The target is an ABM domain-containing protein: MPHILEMPCFKIKDGVSEADFLRAHEKFNREFMSKQKGYVSHSLIRNGAKWFDVAVWDSVASKQKAYIDIYKYDGIEEYMSFIDQEGTDDDIPLYTVVTTY

The starting nanobody, numbered sequentially along its chain, is: QVQLVESGGGLVQAGDSLRVSCAGSGFISDLGVKGWFRQAPGKEREFVASIIFRVMLSYADSVRGRFTISRDNAESMMYLQMNSLKPEDTAVYYCAAAPPYEGRRLKADKYDYWGQGTQVTVSS

This is the structural model for those sequences.
């Protein structure tokens, strides 16, 4: 089955240190994302003040399961505290990975 | 099958307070995104408030400072405390739920599960 990709766009809160956010993002990946069944990769990219959290999953089902389980992850509130809710996209498309070289 | 059930609506006077409640069941009670919408006669359903997990709260400008959304995961309950009610707040109030990781969820089409609504009427 083809891998799938999502890349939610967001901003971090005003006054947040980029270094602090990057440490929180690493912790979120280490403690939660990388442990999910079907996890393939997780990359953080940016364009100016916009950040994109690029995640690749081996299936839609794996992604949907992770979305349910993230609610139970103890660190989710800490991680989300860095994110500016007003700067977050309302809609997050799902992409099919056709090829990786 | 009952997925989300609102309660606590009623008739009140302008300036009064009212609390509406939303009970979820099963898998739906664990969803990370919950919201309130309202629909007045002859108008489109509009966003009122949302809560993602326990930390990301959003409010429509028309209710900010007067309404408070909250949730109690142990009881599978979500609440909307409505203070300083105005006749313009008269509407059917709907609760809704969705999985997390899909943004702020300010639009009705981003919610997967809906209750049947509870009427709130504010007389002048």
């Amino acid at each position: 089955m083809p891998h799938i990709l999502e890349m939610p766009c967001f901003k971090i809160k005003d006054g947040v240190s980029e270094a602090d956010f990057l440490r929180a993002h690493e912790k979120f990946n280490r403690e939660f994302m990388s442990k999910q069944k079907g996890y393939v990769s997780h990359s953080l990219i940016r364009n100016g003040a916009k950040w994109f959290d690029v995640a690749v999953w081996d299936s839609v089902a794996s992604k949907q399961k992770a979305y349910i389980d993230i609610y139970k992850y103890d660190g989710i509130e800490e991680y989300m505290s860095f994110i500016d809710q007003e700067g977050t996209d309302d809609d997050i498309p799902l992409y099919t990975v056709v090829t990786t070289y | 099958q009952v997925q989300l059930v609102e309660s606590g609506g009623g008739l009140v006077q302008a300036g009064d307070s009212l609390r509406v409640s939303c009970a979820g069941s099963g898998f739906i009670s664990d969803l990370g995104v919950k919201g309130w919408f309202r629909q007045a006669p002859g108008k489109e359903r509009e966003f009122v408030a949302s809560i993602i997990f326990r930390v990301m709260l959003s409010y429509a400008d028309s209710v900010r400072g007067r309404f408070t959304i909250s949730r109690d995961n142990a009881e599978s309950m979500m609440y909307l405390q409505m203070n300083s009610l105005k006749p313009e707040d008269t509407a059917v109030y709907y609760c809704a739920a969705a999985p997390p990781y899909e943004g702020r969820r300010l639009k009705a089409d981003k919610y997967d599960y809906w209750g049947q609504g509870t009427q709130v009427t504010v007389s002048s």

All structures and changes in binding described here are computed predictions, not measurements.

The first variant is p.Phe53Asp/p.Pro100Val/p.Arg104Lys, and its predicted affinity for the target worsens. Neither it nor the starting design can be placed reliably on the target, so contacts cannot explain the drop. The start remains the running best.

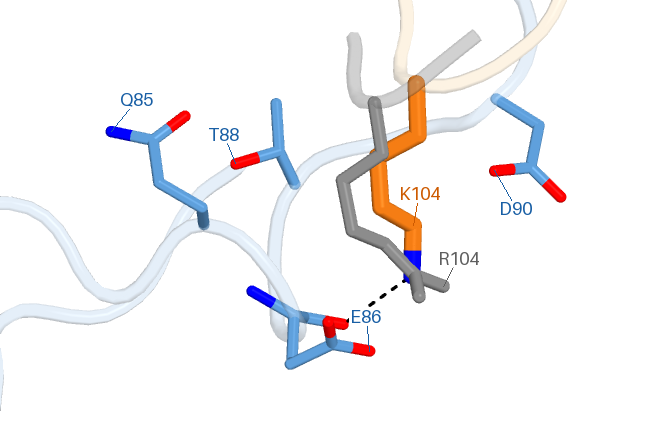
Binder mutation p.Arg104Lys, with the old side chain in gray, the new one in orange, and target Gln85, Glu86, Thr88 and Asp90 in blue. These views use one predicted model apiece and draw its polar contacts as dashes; a bond that most other predictions lack is treated as absent in the text.

In a word, the predicted effect of p.Phe27Tyr/p.Tyr101Phe is neutral. It adds a hydroxyl to the binder's CDR1 loop and removes one from CDR3. The binding mode stays uncertain, and neither mutation is kept.

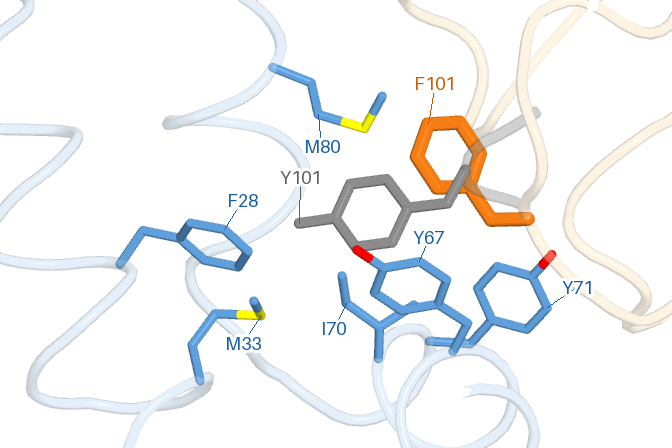
Binder mutation p.Tyr101Phe with target Tyr67, Ile70, Tyr71 and Met80.

The binder is next modified through p.Val55His/p.Pro100Gln, and its predicted affinity rises. A defined complex emerges, with His55 in CDR2 resting against target Glu77 and Gln100 in CDR3 against target Tyr67. Histidine offers the acid a polar partner, and removing proline may free the loop's backbone, but either could explain the gain. This becomes the running best.

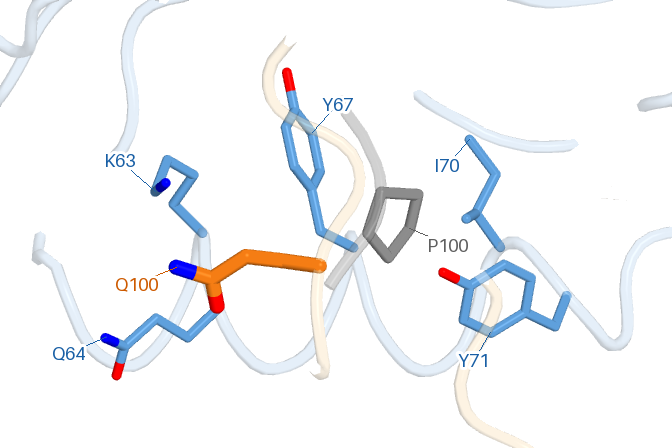
Binder mutation p.Pro100Gln with target Gln64, Tyr67, Ile70 and Tyr71.

Relative to the running best, p.Gly32Leu/p.Val33Phe is predicted to bind worse. Both original CDR1 residues only graze target Tyr71, and enlarging them leaves no dependable placement, perhaps through crowding. The pair is dropped.

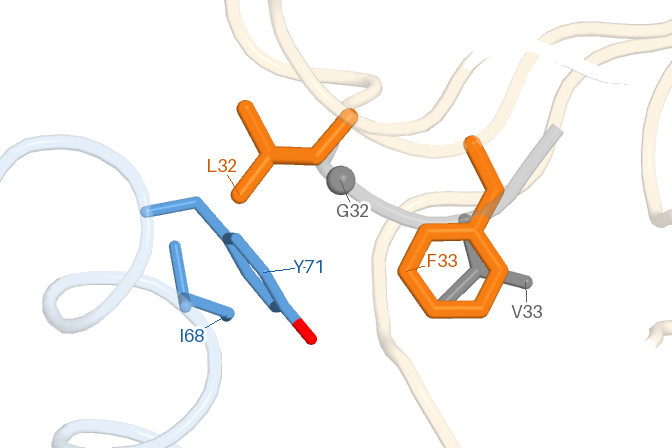
Binder mutations p.Gly32Leu/p.Val33Phe with target Ile68 and Tyr71.

When p.Phe53Thr/p.Pro99Tyr/p.Lys107Tyr is modeled, the complex is destabilized. In the running best, binder Phe53 in CDR2 nestles among target Ile70, Tyr71, Ile76, Glu77 and Met80, while in CDR3 Pro99 makes faint contact and Lys107 nothing consistent. Threonine may be too small for that largely hydrophobic patch, though the rejected variant gives no clear structure to check.

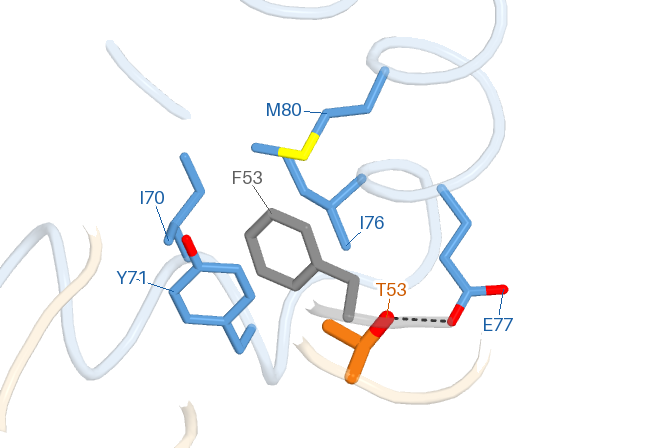
Binder mutation p.Phe53Thr with target Ile70, Tyr71, Ile76, Glu77 and Met80.

Next comes p.Phe53Lys/p.Lys107Ser, and predicted affinity worsens. The binder's placement becomes unclear, plausibly because a charged chain replaces the ring beside the target's nonpolar Ile70, Ile76 and Met80. The running best stands.

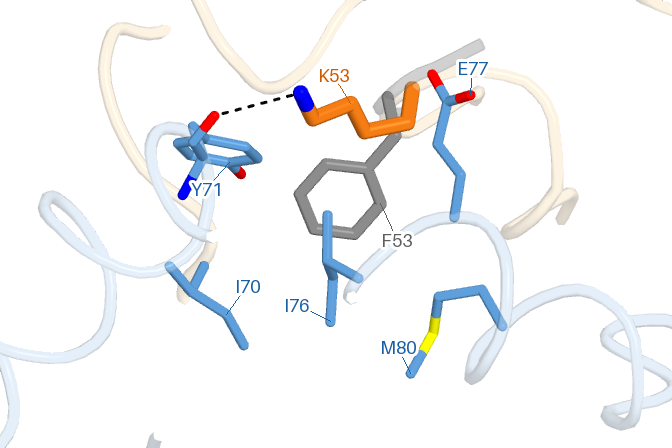
Binder mutation p.Phe53Lys with target Ile70, Tyr71, Ile76, Glu77 and Met80.

The one-word prediction for p.Gly32Pro/p.Arg104Lys is worse. In the running best, CDR3's Arg104 lies against target Gln85, hydrogen-bonds to the backbone of target Thr88 and forms a salt bridge with target Asp90. Lysine keeps the charge but lacks arginine's broad hydrogen-bonding head, which may matter, as may the proline. The variant has no settled orientation and is discarded.

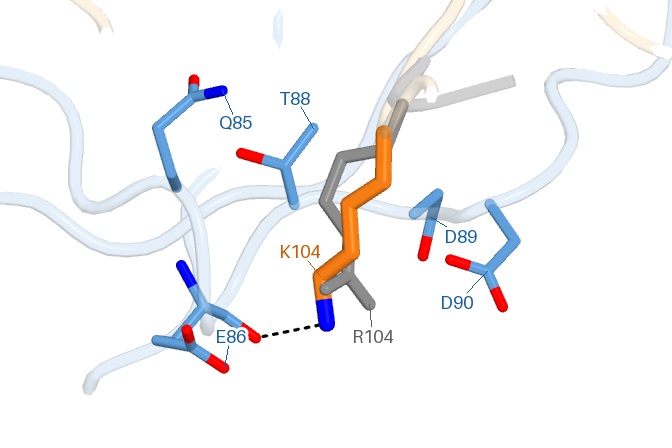
Binder mutation p.Arg104Lys with target Gln85, Thr88 and Asp90.

With p.Phe53Met/p.Arg54Asn/p.Lys107Gly, the binder's computed affinity falls. Methionine is hydrophobic but lacks a flat ring, and asparagine removes the positive charge that binder Arg54 holds against target Glu77. Either loss, or the glycine, could be why the complex becomes ill defined. None is kept.

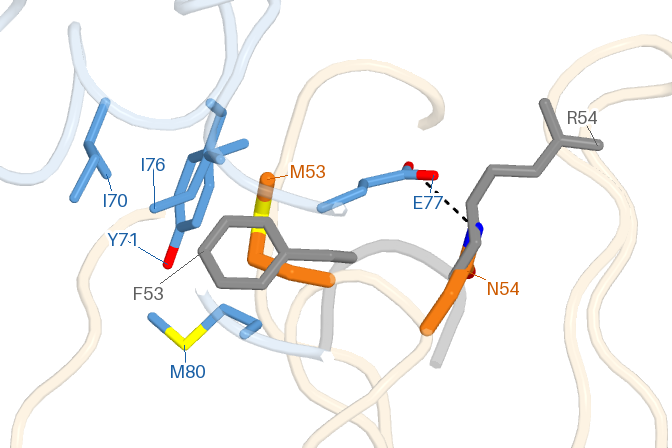
Binder mutations p.Phe53Met/p.Arg54Asn with target Ile70, Tyr71, Ile76, Glu77 and Met80.

Compared with the running best, p.Gly32Leu/p.Val33Ile/p.Arg104Ser is expected to bind worse. It adds bulk near target Tyr71 and removes the charge paired with target Asp90. No trustworthy structure separates these effects, and the variant is set aside.

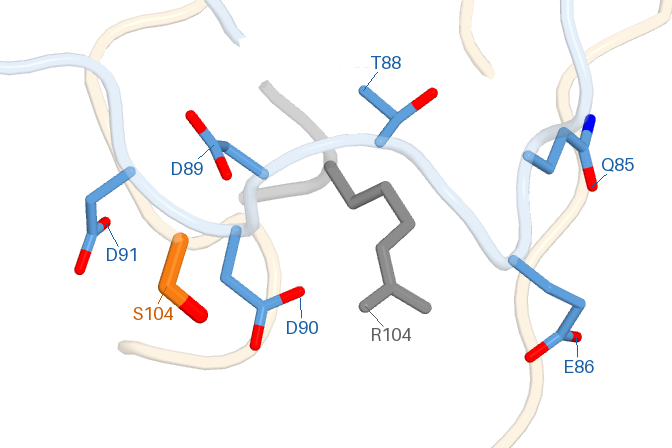
Binder mutation p.Arg104Ser, laid onto the earlier design's pose, with target Gln85, Thr88 and Asp90.

Modeling p.Leu31Ala/p.Phe53Trp gives a less stable complex. CDR1's Leu31 only brushes target Tyr71, so I suspect the larger tryptophan fits poorly where binder Phe53 sits. The new geometry is too uncertain to confirm this, and both mutations are dropped.

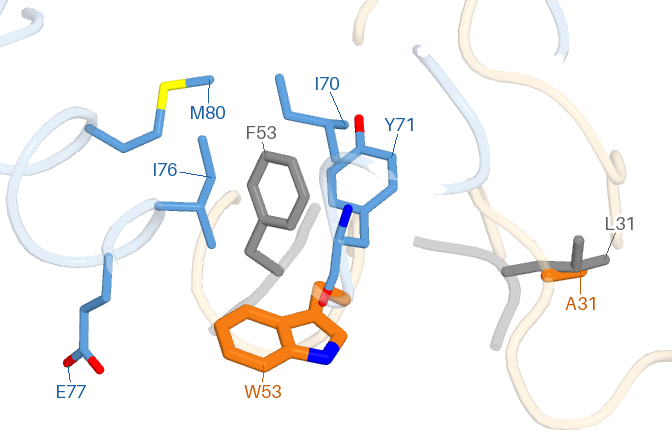
Binder mutations p.Leu31Ala/p.Phe53Trp with target Ile70, Tyr71, Ile76, Glu77 and Met80.

For p.Gly32Glu/p.Tyr101Phe, predicted affinity worsens. Binder Tyr101 leans on target Met80, and phenylalanine preserves its ring, so the acid replacing glycine near target Tyr71 seems the likelier problem. The variant cannot be positioned with confidence and is not kept.

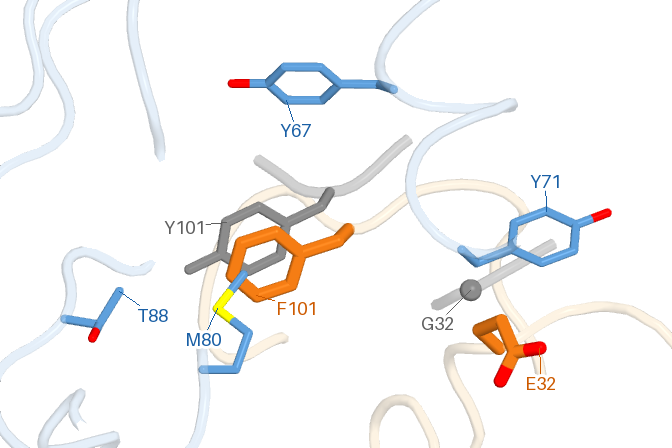
Binder mutations p.Gly32Glu/p.Tyr101Phe with target Tyr67, Tyr71, Met80 and Thr88.

If I had to sum up the prediction for p.Phe53Trp/p.Gly103Ala, it would be worse. Tryptophan again coincides with an unresolved binding mode. However, CDR3's Gly103, which skims target Asp89 and Ile92, may supply flexibility that alanine lacks. The running best is unchanged.

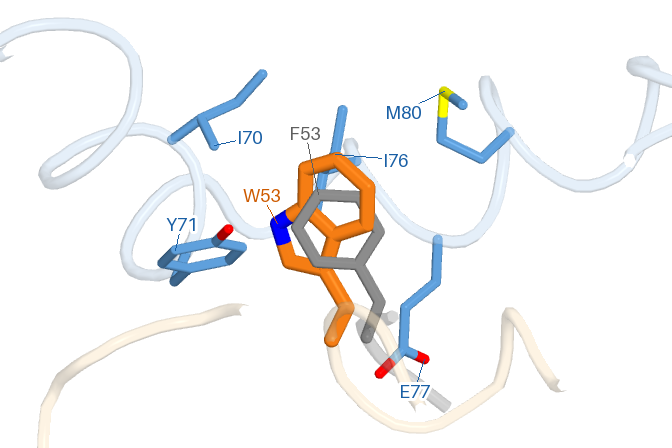
Binder mutation p.Phe53Trp with target Ile70, Tyr71, Ile76, Glu77 and Met80.

Through p.Phe53Ser/p.His55Arg, the binder's predicted affinity falls. Arginine could in principle pair with target Glu77, where binder His55 rests, but serine gives up the ring's hydrophobic surface. No convincing complex forms in the model, and the pair is rejected.

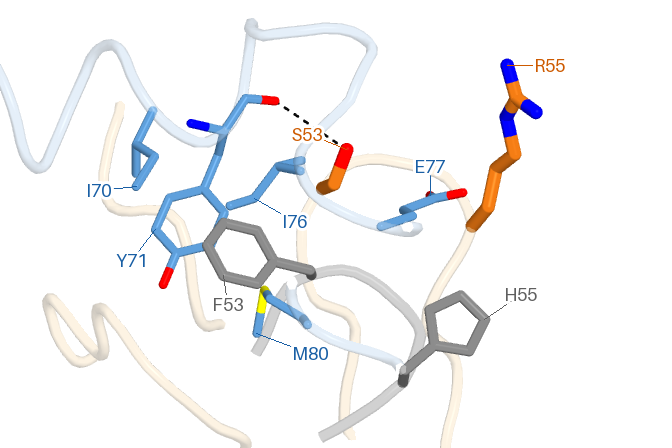
Binder mutations p.Phe53Ser/p.His55Arg with target Ile70, Tyr71, Ile76, Glu77 and Met80.

Against the running best, p.Met56Leu/p.Arg104Thr is predicted to bind worse. CDR2's Met56 touches target Met80 and Gln85, where branched leucine may fit less well, and threonine cannot reproduce arginine's salt bridge to target Asp90. The placement turns doubtful, and neither is retained.

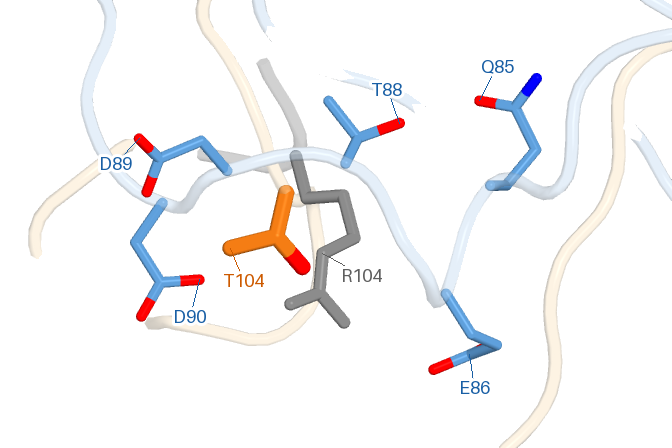
Binder mutation p.Arg104Thr with target Gln85, Thr88 and Asp90.

When p.Gly32Glu/p.Lys107Tyr is modeled, the complex is destabilized. Binder Gly32 scarcely reaches target Tyr71, binder Lys107 has no regular partner, and the variant has no reliable structure, so contacts explain little. It too is dropped.

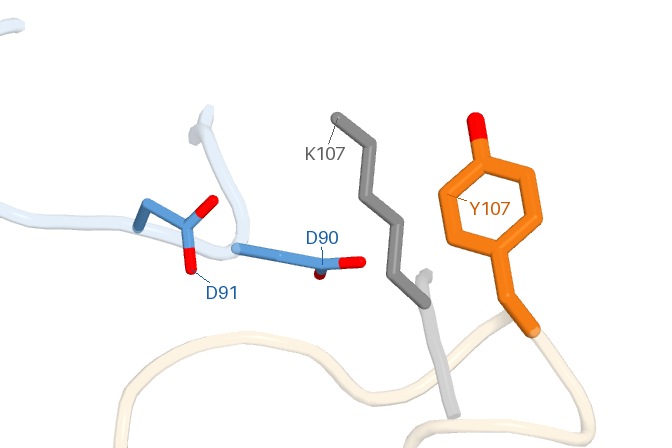
Binder mutation p.Lys107Tyr with target Asp90 and Asp91.

Next comes p.Ser58Asn/p.Pro99Phe/p.Tyr101Phe, and predicted affinity improves greatly. Where proline made only glancing contact, binder Phe99 presses on target Gln64, Tyr67 and Ile68. Binder Phe101 keeps target Met80 and adds Tyr67, Ile70 and Ile76, while CDR2 position 58 has no consistent contact before or after.

The whole binder shifts: its Phe27 and Leu31 meet target Ile68, its Arg54 hydrogen-bonds to the backbone of target Tyr71, and its Phe53 leaves target Met80. Fuller aromatic coverage of the target's hydrophobic helical surface probably helps. Since p.Tyr101Phe brought no gain in earlier combinations, any benefit from it may depend on its companions. All three mutations enter the running best.

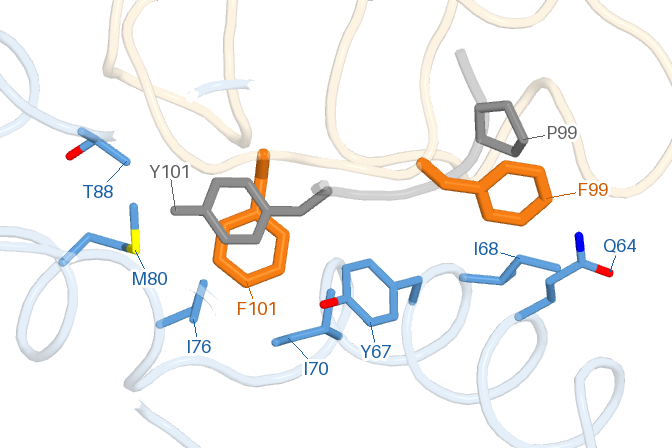
Binder mutations p.Pro99Phe/p.Tyr101Phe with target Gln64, Tyr67, Ile68, Ile70, Ile76 and Met80.

In brief, the prediction for p.Glu102Ser/p.Lys110Glu is far worse. In CDR3, Glu102 rests on target Ile92, whereas serine only grazes that residue and target Pro8, Cys9 and Phe10. Binder Lys110 lies against target Asp90 and forms a salt bridge with Asp91; glutamate loses both and touches target Ile92 instead. Binder Arg104 also loses a salt bridge to target Glu86, though backbone hydrogen bonds appear. Reversing a charge beside this acidic target loop is a plausible cause, and the variant is discarded.

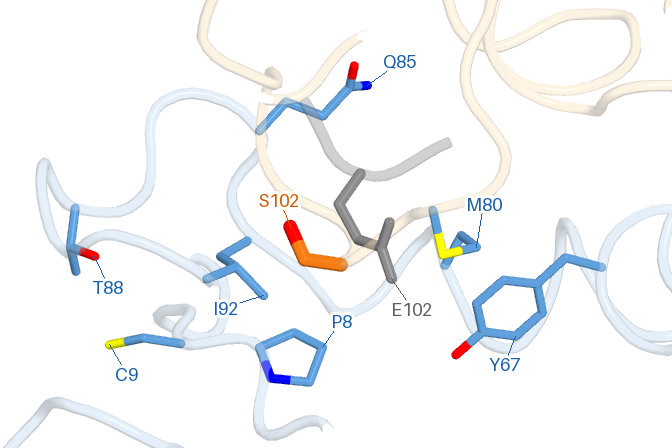
Binder mutation p.Glu102Ser with target Pro8, Cys9, Met80, Thr88 and Ile92.

The binder is modified through p.Asp30Met/p.Phe99Asn, and its computed affinity falls. CDR1's Met30 settles on target Ile68, which aspartate only brushed, but binder Asn99 keeps just target Tyr67, losing Gln64 and Ile68. Among other rearrangements, binder Asn73 loses its hydrogen bond to target Tyr71. The missing ring probably outweighs the gains, and neither mutation is kept.

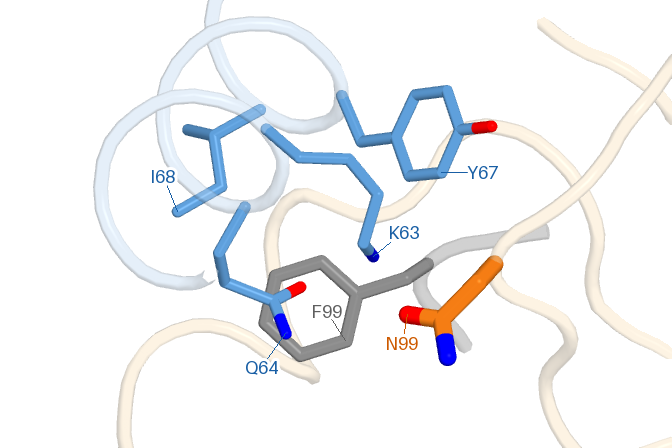
Binder mutation p.Phe99Asn with target Lys63, Gln64, Tyr67 and Ile68.

Relative to the running best, p.Gly32Pro/p.Glu102Phe is predicted to bind better. Binder Phe102 trades glutamate's contact with target Ile92 for Pro8, Phe10, Met80, Ile83 and Thr88, a mostly nonpolar patch that should suit a ring. Binder Pro32 rests on target Tyr67, where glycine merely skimmed Tyr71. Binder Arg105 gains a hydrogen bond to the backbone of target Asp90, while binder Leu31 and Gln100 release target Ile68 and Tyr67, respectively. Proline's earlier poor showing may therefore reflect the accompanying p.Arg104Lys or the different binding geometry. Credit cannot be divided, and both mutations are carried forward.

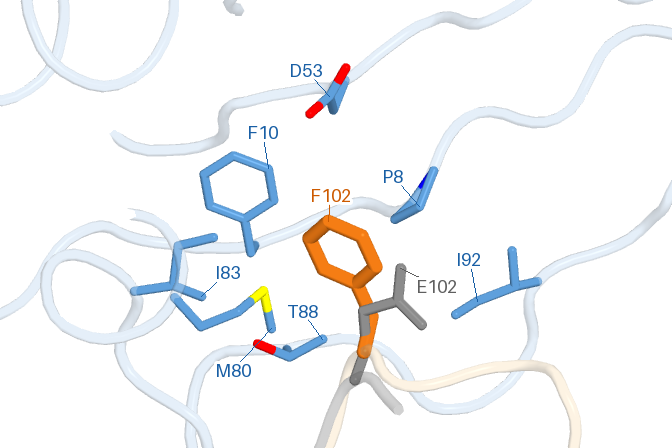
Binder mutation p.Glu102Phe with target Pro8, Phe10, Met80, Ile83, Thr88 and Ile92.

The best design overall carries p.Gly32Pro/p.Val55His/p.Ser58Asn/p.Pro99Phe/p.Pro100Gln/p.Tyr101Phe/p.Glu102Phe. It has a confidently modeled interface and is predicted to bind far better than the start.

Its sequence is: QVQLVESGGGLVQAGDSLRVSCAGSGFISDLPVKGWFRQAPGKEREFVASIIFRHMLNYADSVRGRFTISRDNAESMMYLQMNSLKPEDTAVYYCAAAFQFFGRRLKADKYDYWGQGTQVTVSS

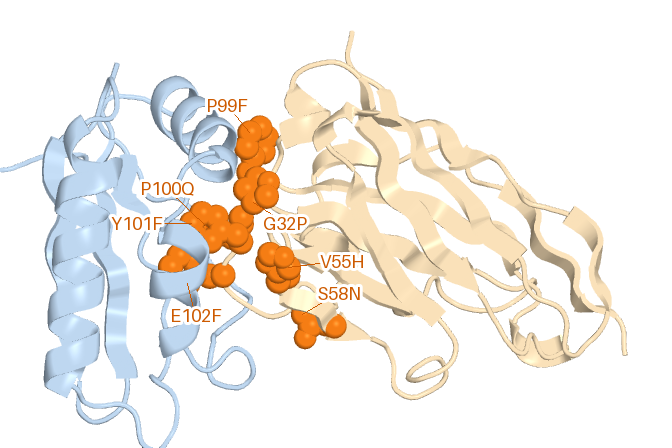
The whole final complex, with the target in pale blue, the binder in pale orange and side chains that differ from the start as orange spheres.

For this target, the predictions favor a binder with an aromatic center. Its Phe53, Phe99 and Phe101 cover the target's helical surface around Tyr67, Ile68, Ile70, Tyr71, Ile76 and Met80, and its Phe102 extends to target Pro8, Phe10 and Ile83. The binder's nonpolar Phe27, Pro32 and Met56 add further packing.

Around that center, they favor hydrogen-bonding and positive side chains facing the target's acids. Binder His55 and Gln100 hydrogen-bond to target Glu77 and Glu6, and binder Arg104, Arg105 and Lys110 form salt bridges with target Glu86, Asp90 and Asp91, respectively.

Because mutations always come in groups here, what to avoid is inferred. In the binder, the predictions disfavor replacing Phe53, even with methionine or tryptophan, and replacing Arg104, even with lysine. They also disfavor leucine or glutamate at position 32, small polar residues at 99 or 102, and a negative charge at 110 beside the target's acidic loop.